# Designing a minibinder for an Amycolatopsis CdiI immunity protein domain-containing protein

Target sequence: MNEHASPEEQRVDALRDLVQCRRPVRDAVAVLAGYKWDSDVELVNLTRADATRVLRGYLSGALTAEEAQRWAEALEVRDDVGREQGFEDELTEFVFEMATPEVAGTLTSQRAEQWLNAFGRNTAEDCRS

Starting binder: SRRERELRERIKELEEELEALMREKEETILLLAEILKALGVSEEERFKISFKVHQIFEDIKKRVKREKRRVKRELAQ

Folding the sequences together gives this model.
């Protein structure tokens, strides 16, 4: 019975797969292609923790710069993905920068570290050395 | 009915407008980046300007979405 997720629950789970990088970005995007991008409500939120996870994945080599770009592009176009309360402006700018390398340049290790520092000023997660 | 058909046509027009806005934003930001580069504007300033343009397009899109919601409510009676 719990295995019969409603279409809405399936959409939320697919969004979490993308936002939290639970699956390869390409696979998560392919699943979401079956759902509308627009919504009257935000179903999941992009958080600083999610952004940090992508940035660390890039720095470790688990994600390429191209994969990070595709992740950001997929999030930016969707109305059903909101932003962490209190950090909407920062996360919106972050997503735009990542999604728009023609303006901002391709993601670099230096830039990824700068974003990690910016997000870490408001959390303790950033300091593991 | 005729009214219902008119409302569905209006929704389709608004959806097409949203798609056009997304394409127009992309084209505008790319052209803007080239112009600013040719004018010698720094990368940092080019980004700030482009992000502001992005936000302007998002505000326009929000207005179109509000109109679409209003039409959808009328169609639902």
């Amino acid at each position: 019975m719990n295995e019969h997720a409603s279409p809405e629950e399936q959409r939320v789970d697919a969004l979490r797969d993308l936002v939290q990088c639970r699956r390869p970005v390409r696979d998560a995007v392919a699943v979401l292609a079956g759902y509308k991008w627009d919504s009257d409500v935000e179903l999941v939120n992009l958080t600083r923790a999610d952004a940090t996870r992508v940035l660390r994945g890039y720095l470790s080599g688990a994600l390429t710069a191209e994969e990070a770009q595709r992740w950001a592009e997929a999030l930016e176009v969707r109305d059903d993905v909101g932003r962490e309360q209190g950090f909407e402006d920062e996360l919106t700018e972050f997503v735009f920068e990542m999604a728009t390398p023609e303006v901002a340049g391709t993601l670099t290790s230096q830039r990824a570290e700068q974003w990690l520092n910016a997000f870490g000023r408001n959390t303790a997660e950033d300091c593991r050395s | 009915s005729r009214r219902e058909r008119e409302l569905r046509e209006r929704i389709k027009e608004l959806e097409e407008e949203l798609e056009a806005l997304m394409r127009e934003k992309e084209e505008t930001i790319l052209l803007l980046a080239e112009i600013l580069k040719a004018l010698g504007v720094s990368e940092e300033e080019r980004f700030k300007i482009s992000f502001k343009v992005h936000q302007i397009f998002e505000d326009i899109k929000k207005r179109v979405k509000r109109e679409k919601r209003r039409v959808k409510r009328e169609l639902a009676q």

All structures and binding outcomes here are computer predictions, not measurements.

## The surface around target Phe96 and Glu102

Design 1. How does the starting binder, the first parent, respond to M22D+F47N+F51Y+K65R?

Result: Predicted affinity falls sharply. In the parent, Met22 on helix 1 touches target Trp37 and Val77. On helix 2, Phe47 and Phe51 meet target Phe96, and Lys65 pairs with target Asp79. The mutant cannot be placed reliably, so lost hydrophobic contact is only a possible cause.

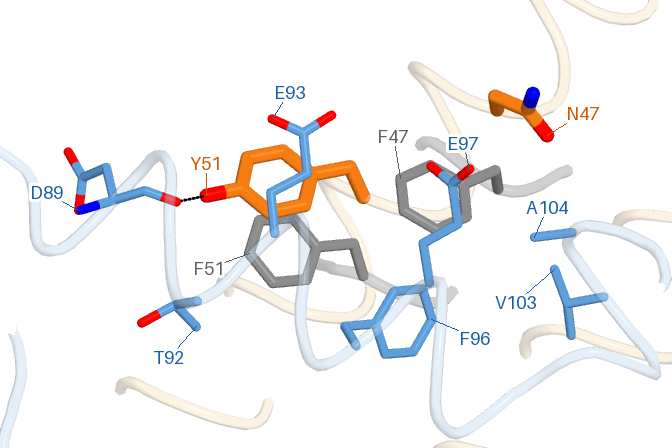
F47N+F51Y near target Glu93 and Phe96, with old side chains gray, new ones orange and target residues blue. Here and below, any dashes link polar atoms that lie close in one sampled model; a bond that most other predictions lack is treated as absent in the text.

Design 2. What does L30V+K68P do, with one mutation in each helix?

Result: It is predicted to diminish binding. Val30 keeps leucine's contact with target Glu102, but Pro68 loses the salt bridge to target Asp38. Proline may also strain the helix, and new salt bridges from binder Arg69 apparently cannot compensate.

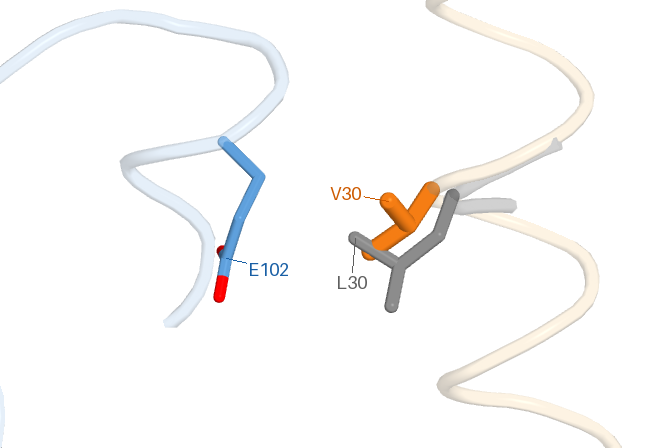
L30V beside target Glu102.

Design 3. How does F47Y+K68A compare with the parent?

Result: A much weaker binder is expected. Tyrosine adds a hydroxyl to a ring that lay against target Glu93, Phe96, Glu97, Val103 and Ala104, while alanine cannot pair with target Asp38. No dependable complex emerges to show which matters more.

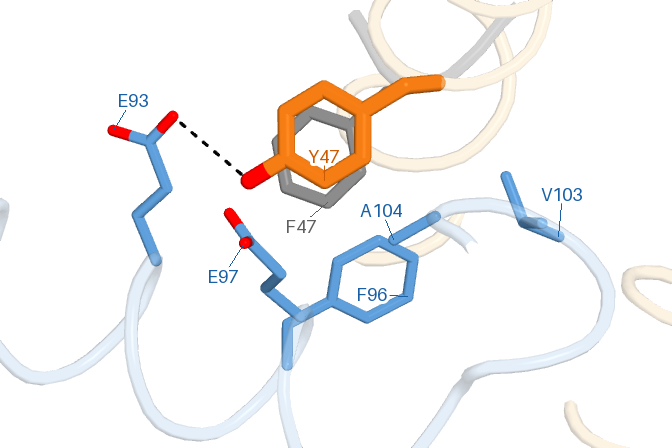
F47Y among target Glu93, Phe96 and Glu97.

Design 4. What follows from I29F+L30K+E43T+F47I?

Result: Predicted affinity falls. Phe29 still meets target Phe96, and Thr43 settles against target Ala104. However, Lys30 lets go of target Glu102, and Ile47 keeps only target Glu97 and Ala104 from the ring's contacts. These losses may outweigh the gains.

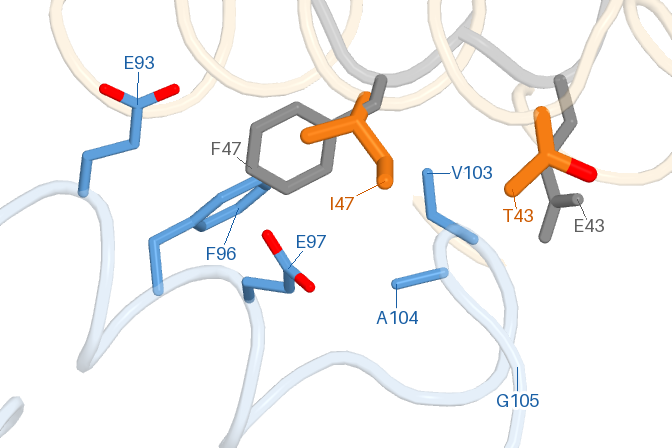
F47I+E43T near target Glu97 and Ala104.

Design 5. What is the effect of F47Y+K61E+K65R+K68R, all on helix 2?

Result: The set is predicted to diminish binding greatly. The contacts do not readily explain this, since Tyr47 gains a hydrogen bond to target Glu93 and both arginines form salt bridges. Possible costs are Glu61's negative charge near target Asp79 and binder Ser50's separation from target Phe96.

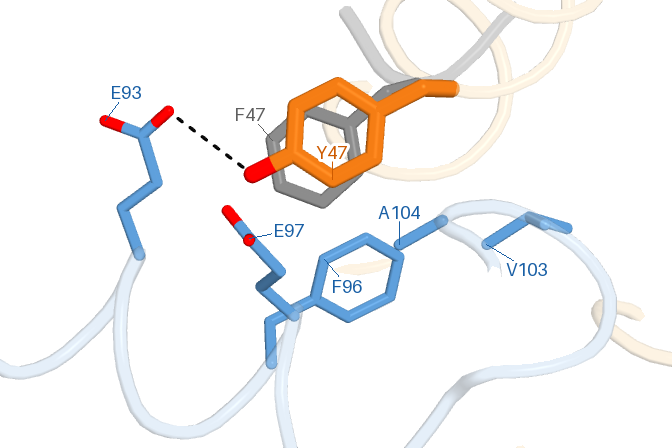
F47Y with target Glu93, Phe96 and Val103.

Design 6. How does F47T+K68R fare?

Result: Predicted affinity rises, and this design becomes the parent. Thr47 keeps only the ring's contact with target Ala104, while Arg68 bridges to target Asp40 as well as Asp38. Binder Glu43 and Lys65 gain hydrogen bonds to the target backbone at Gly105 and Ser39, respectively. Arginine's broad charged group may suit the acidic loop, and a smaller residue 47 may let the helix settle, but neither mutation is tested alone.

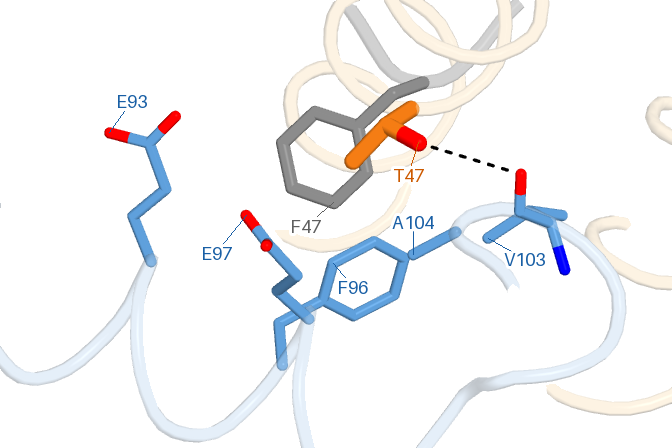
F47T near target Phe96, Val103 and Ala104.

Design 7. What happens with I29L+R69L?

Result: This is expected to be a weaker binder. Ile29 rested against target Phe96, which Leu29 only grazes, and Leu69 gives up arginine's contact with target Asp40. Either loss could contribute.

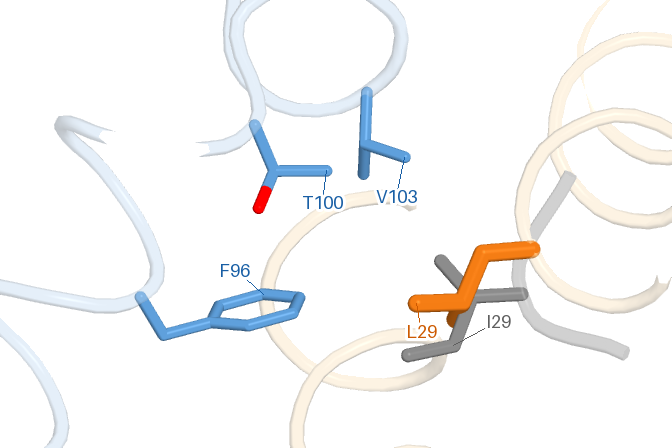
I29L near target Phe96, Thr100 and Val103.

## Target Glu76 and the Phe96 helix

Design 8. How does E26H+L30M+E43Q+H54Y affect the parent?

Result: It is predicted to boost binding, and all four mutations pass into the new parent. Tyr54 keeps histidine's contacts with target Glu76 and Phe96 and adds a hydrogen bond to Glu76, a plausible but unisolated source of the gain. Met30 still touches target Glu102, Gln43 keeps target Ala104 but loses the Gly105 bond, and position 26 has no lasting contact either way.

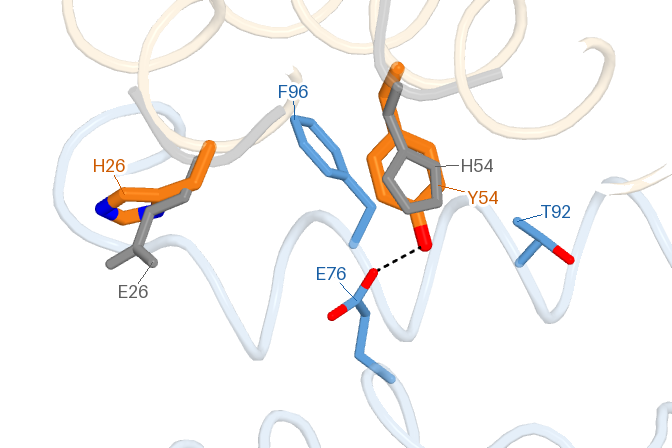
H54Y+E26H with target Glu76, Thr92 and Phe96.

Design 9. What does M22E+M30L+Q43E+T47F do, restoring three starting residues?

Result: Predicted affinity falls. Phe47 regains its broad contacts but sacrifices the hydrogen bond that Thr47 now makes to the backbone of target Val103. Glu43 loosens from target Ala104, and Glu22 brings a probably repulsive charge close to target Glu76.

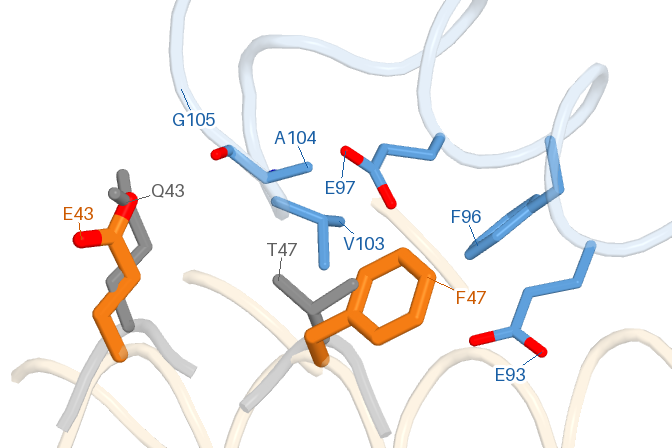
T47F+Q43E near target Phe96, Val103 and Ala104.

Design 10. What comes of the adjacent mutations S50N+F51I?

Result: A far weaker binder is expected. Asn50 adds target Val103 to serine's Phe96 contact, while Ile51 keeps target Glu93 and Phe96 but trades Thr92 for Glu97. A flat ring may fit here better than a branched chain, though these modest shifts hardly explain so large a drop.

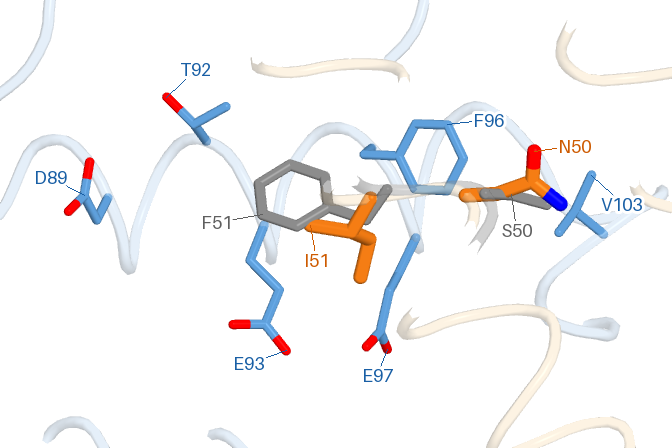
F51I+S50N near target Thr92, Glu93 and Phe96.

## The target's Asp38 loop and the central patch

Design 11. How does the parent respond to K25E+A33E+R46H+R68L?

Result: Predicted affinity drops steeply. The parent's Lys25 pairs with target Glu76, and its Arg68 with target Asp38 and Asp40, while Ala33 and Arg46 just brush target Val103. The mutant's position is uncertain, but every mutation makes the binder more negative, which probably suits this acidic surface poorly.

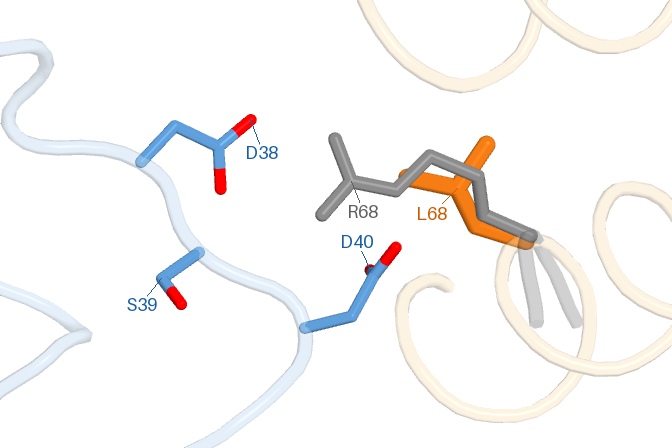
R68L, laid onto the parent's pose, near target Asp38, Ser39 and Asp40.

Design 12. What is the outcome of R46H+F51Y+Y54F+R69K?

Result: These mutations are predicted to diminish binding. His46 and Tyr51 keep their predecessors' contacts, but Phe54 lacks the hydroxyl that bonded to target Glu76, and Lys69 leaves target Asp40. Binder Thr47 also loses its backbone bond, so missing polar contacts are a likely cause.

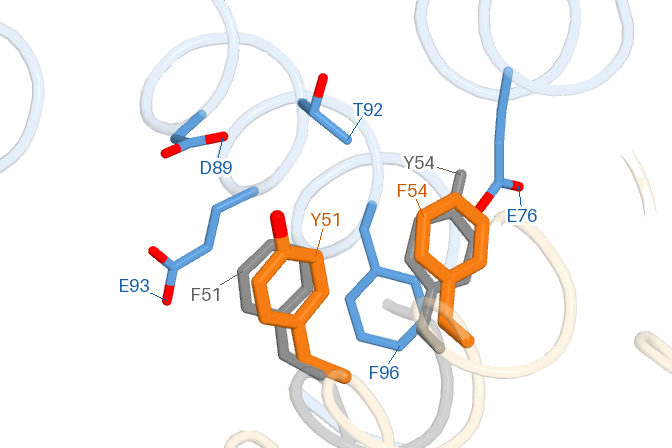
F51Y+Y54F near target Glu76, Thr92 and Phe96.

Design 13. Where does I29M+Y54A+Q55S+K72V lead?

Result: Predicted affinity falls a long way. Ala54 still touches target Phe96 but cannot reach Glu76, and Val72 removes a salt bridge to target Asp40. These losses probably matter more than Gln55's faint contact with target Asp89 or Met29's added one with target Thr100.

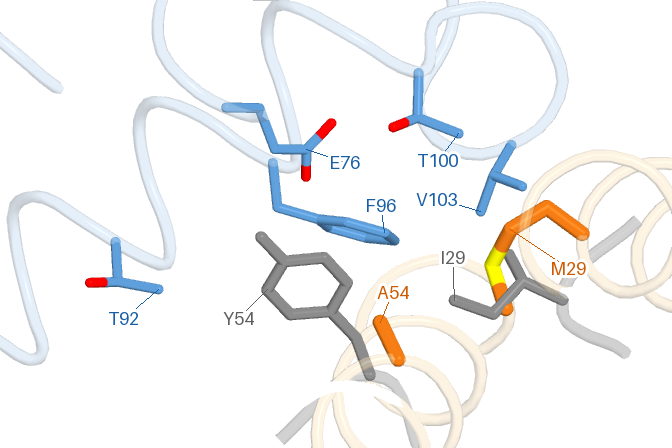
I29M+Y54A with target Glu76, Phe96 and Thr100.

Design 14. How does Q43M+Q55E+R68M+K72R fare along helix 2?

Result: A weaker binder is expected. Met43 extends its contact from target Ala104 to Gly105, and Arg72 preserves the bridge to target Asp40. Glu55 has no stable partner, and neutral Met68 forfeits the bridges to target Asp38 and Asp40, plausibly the main cost.

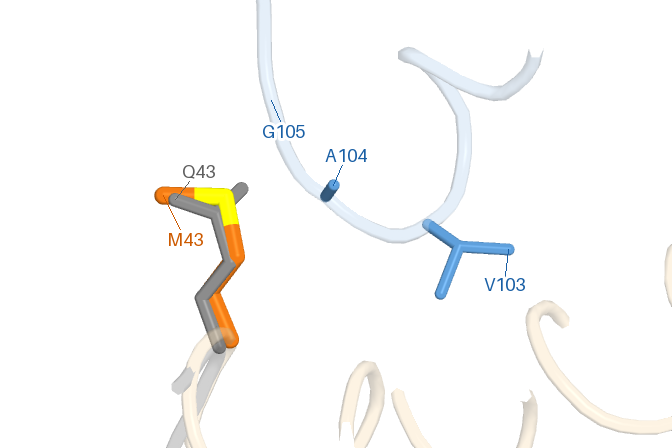
Q43M beside target Val103, Ala104 and Gly105.

Design 15. What happens when T47I+S50I makes two polar positions hydrophobic?

Result: The pair is predicted to diminish binding. Both isoleucines touch target Val103, but Ile47 cannot reproduce threonine's hydrogen bond to that residue's backbone. Binder Ile29 also parts from target Phe96, suggesting that the extra bulk disturbs the fit.

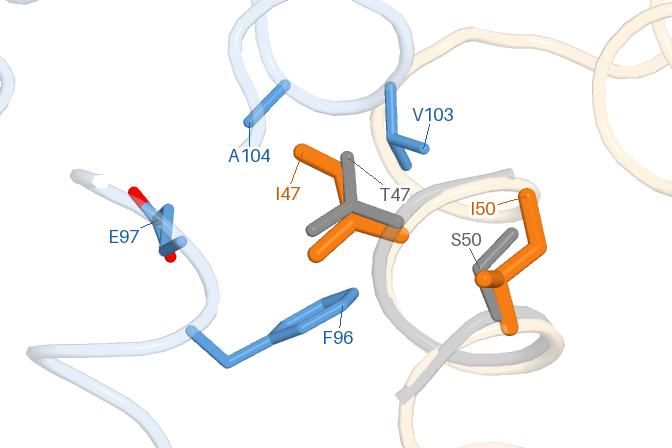
T47I+S50I near target Phe96, Val103 and Ala104.

Design 16. What does Y54D+R69Y do?

Result: Predicted affinity falls sharply. Asp54 replaces a hydrogen bond to target Glu76 with likely charge repulsion, and binder Lys25 loses its bridge to the same glutamate. Tyr69 also drops arginine's contact with target Asp40.

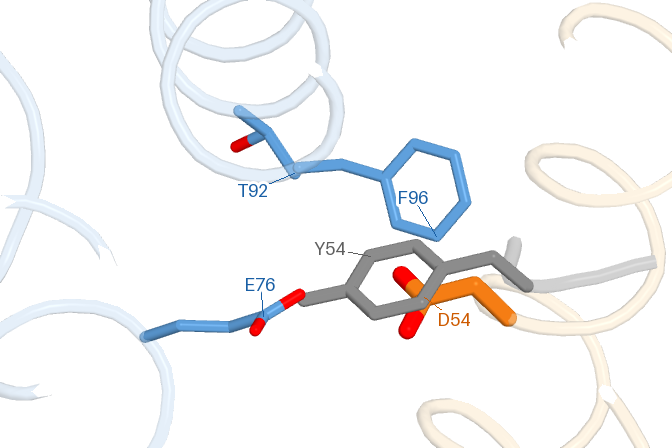
Y54D near target Glu76, Thr92 and Phe96.

## From target Asp79 to Phe96

Design 17. How does K65Y+K72N compare with the parent?

Result: Predicted affinity is essentially unchanged, and the parent is kept. Lys65 formed a salt bridge with target Asp79 and bonded to the Ser39 backbone, whereas Tyr65 lies against target Asp38 and Asp79 and hydrogen-bonds to both. Asn72 turns the bridge to target Asp40 into a hydrogen bond. Together, these neutral donors seem able to replace the charges.

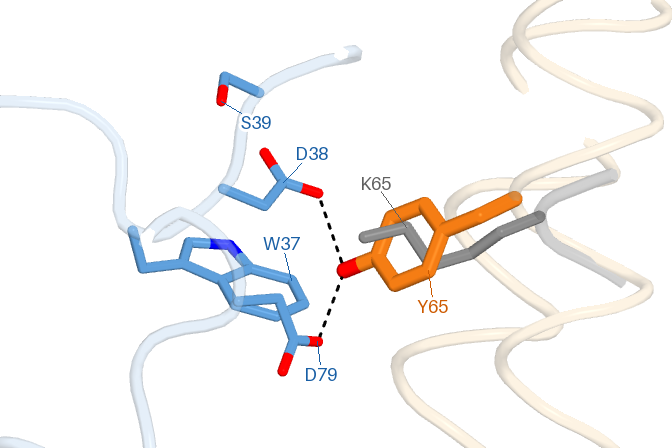
K65Y among target Asp38, Ser39 and Asp79.

Design 18. What follows from S50R+F51K+K61I+R68S?

Result: This is expected to be a much weaker binder. Long charged side chains replace two residues that met target Phe96, and the binder gives up Lys61, which paired with target Asp79, and Arg68, which paired with target Asp38 and Asp40. Both changes could hurt, but the modelled complex is too uncertain to tell.

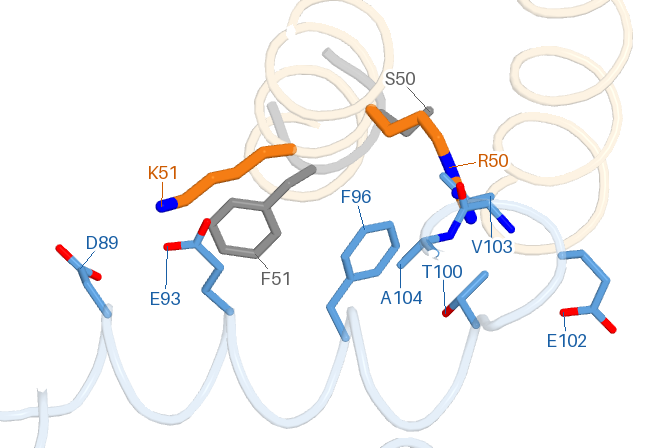
S50R+F51K, laid onto the parent's pose, near target Glu93, Phe96 and Val103.

Design 19. What is the effect of I29S+K65N?

Result: It is predicted to diminish binding. Ser29 loses isoleucine's contact with target Phe96, and binder Ser50 also leaves that ring. Asn65 exchanges lysine's interactions for hydrogen bonds to target Asp38 and Asp79. Since design 17 tolerates a neutral residue 65, reduced packing may be the larger cost.

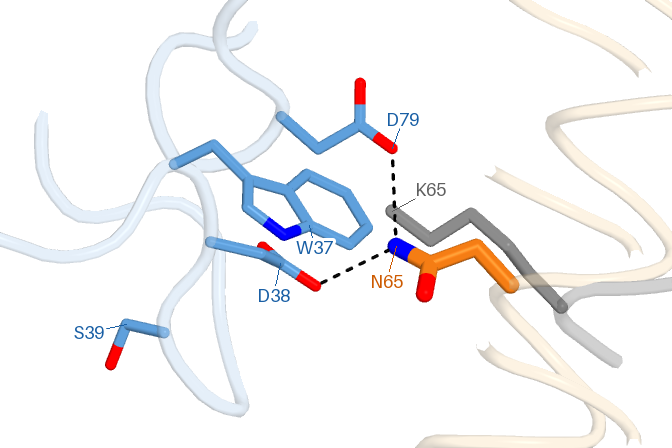
K65N near target Asp38, Ser39 and Asp79.

## The whole interface

The best overall is design 8, which carries E26H+L30M+E43Q+F47T+H54Y+K68R and is expected to be a far stronger binder than the start.

Final sequence: SRRERELRERIKELEEELEALMREKHETIMLLAEILKALGVSQEERTKISFKVYQIFEDIKKRVKRERRRVKRELAQ

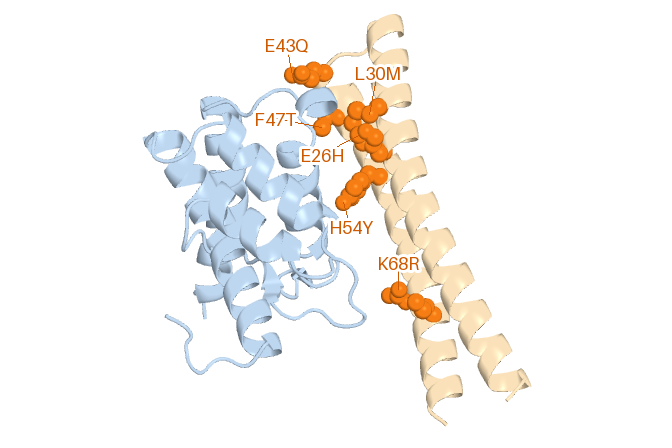
The final complex, with the target pale blue, the binder pale orange and side chains that differ from the start as orange spheres.

The predictions favor a binder that surrounds target Phe96 with Ile29, a small Ser50 and aromatic Phe51 and Tyr54, the last also hydrogen-bonding to target Glu76. At binder position 47, they favor threonine, which can bond to the target backbone. Around this patch, they favor positive partners for the target's acids: binder Lys25 for Glu76, Lys61 and Lys65 for Asp79, Arg68 for Asp38 and Asp40, and Arg69 and Lys72 for Asp40. Binder Tyr65 and Asn72 together serve about as well as the lysines.

Because every design changes several residues, these preferences are inferences. The predictions weigh against adding acidic residues near target Glu76 or Asp79, removing the charge at binder position 68, enlarging position 50, and giving up the rings at positions 51 and 54.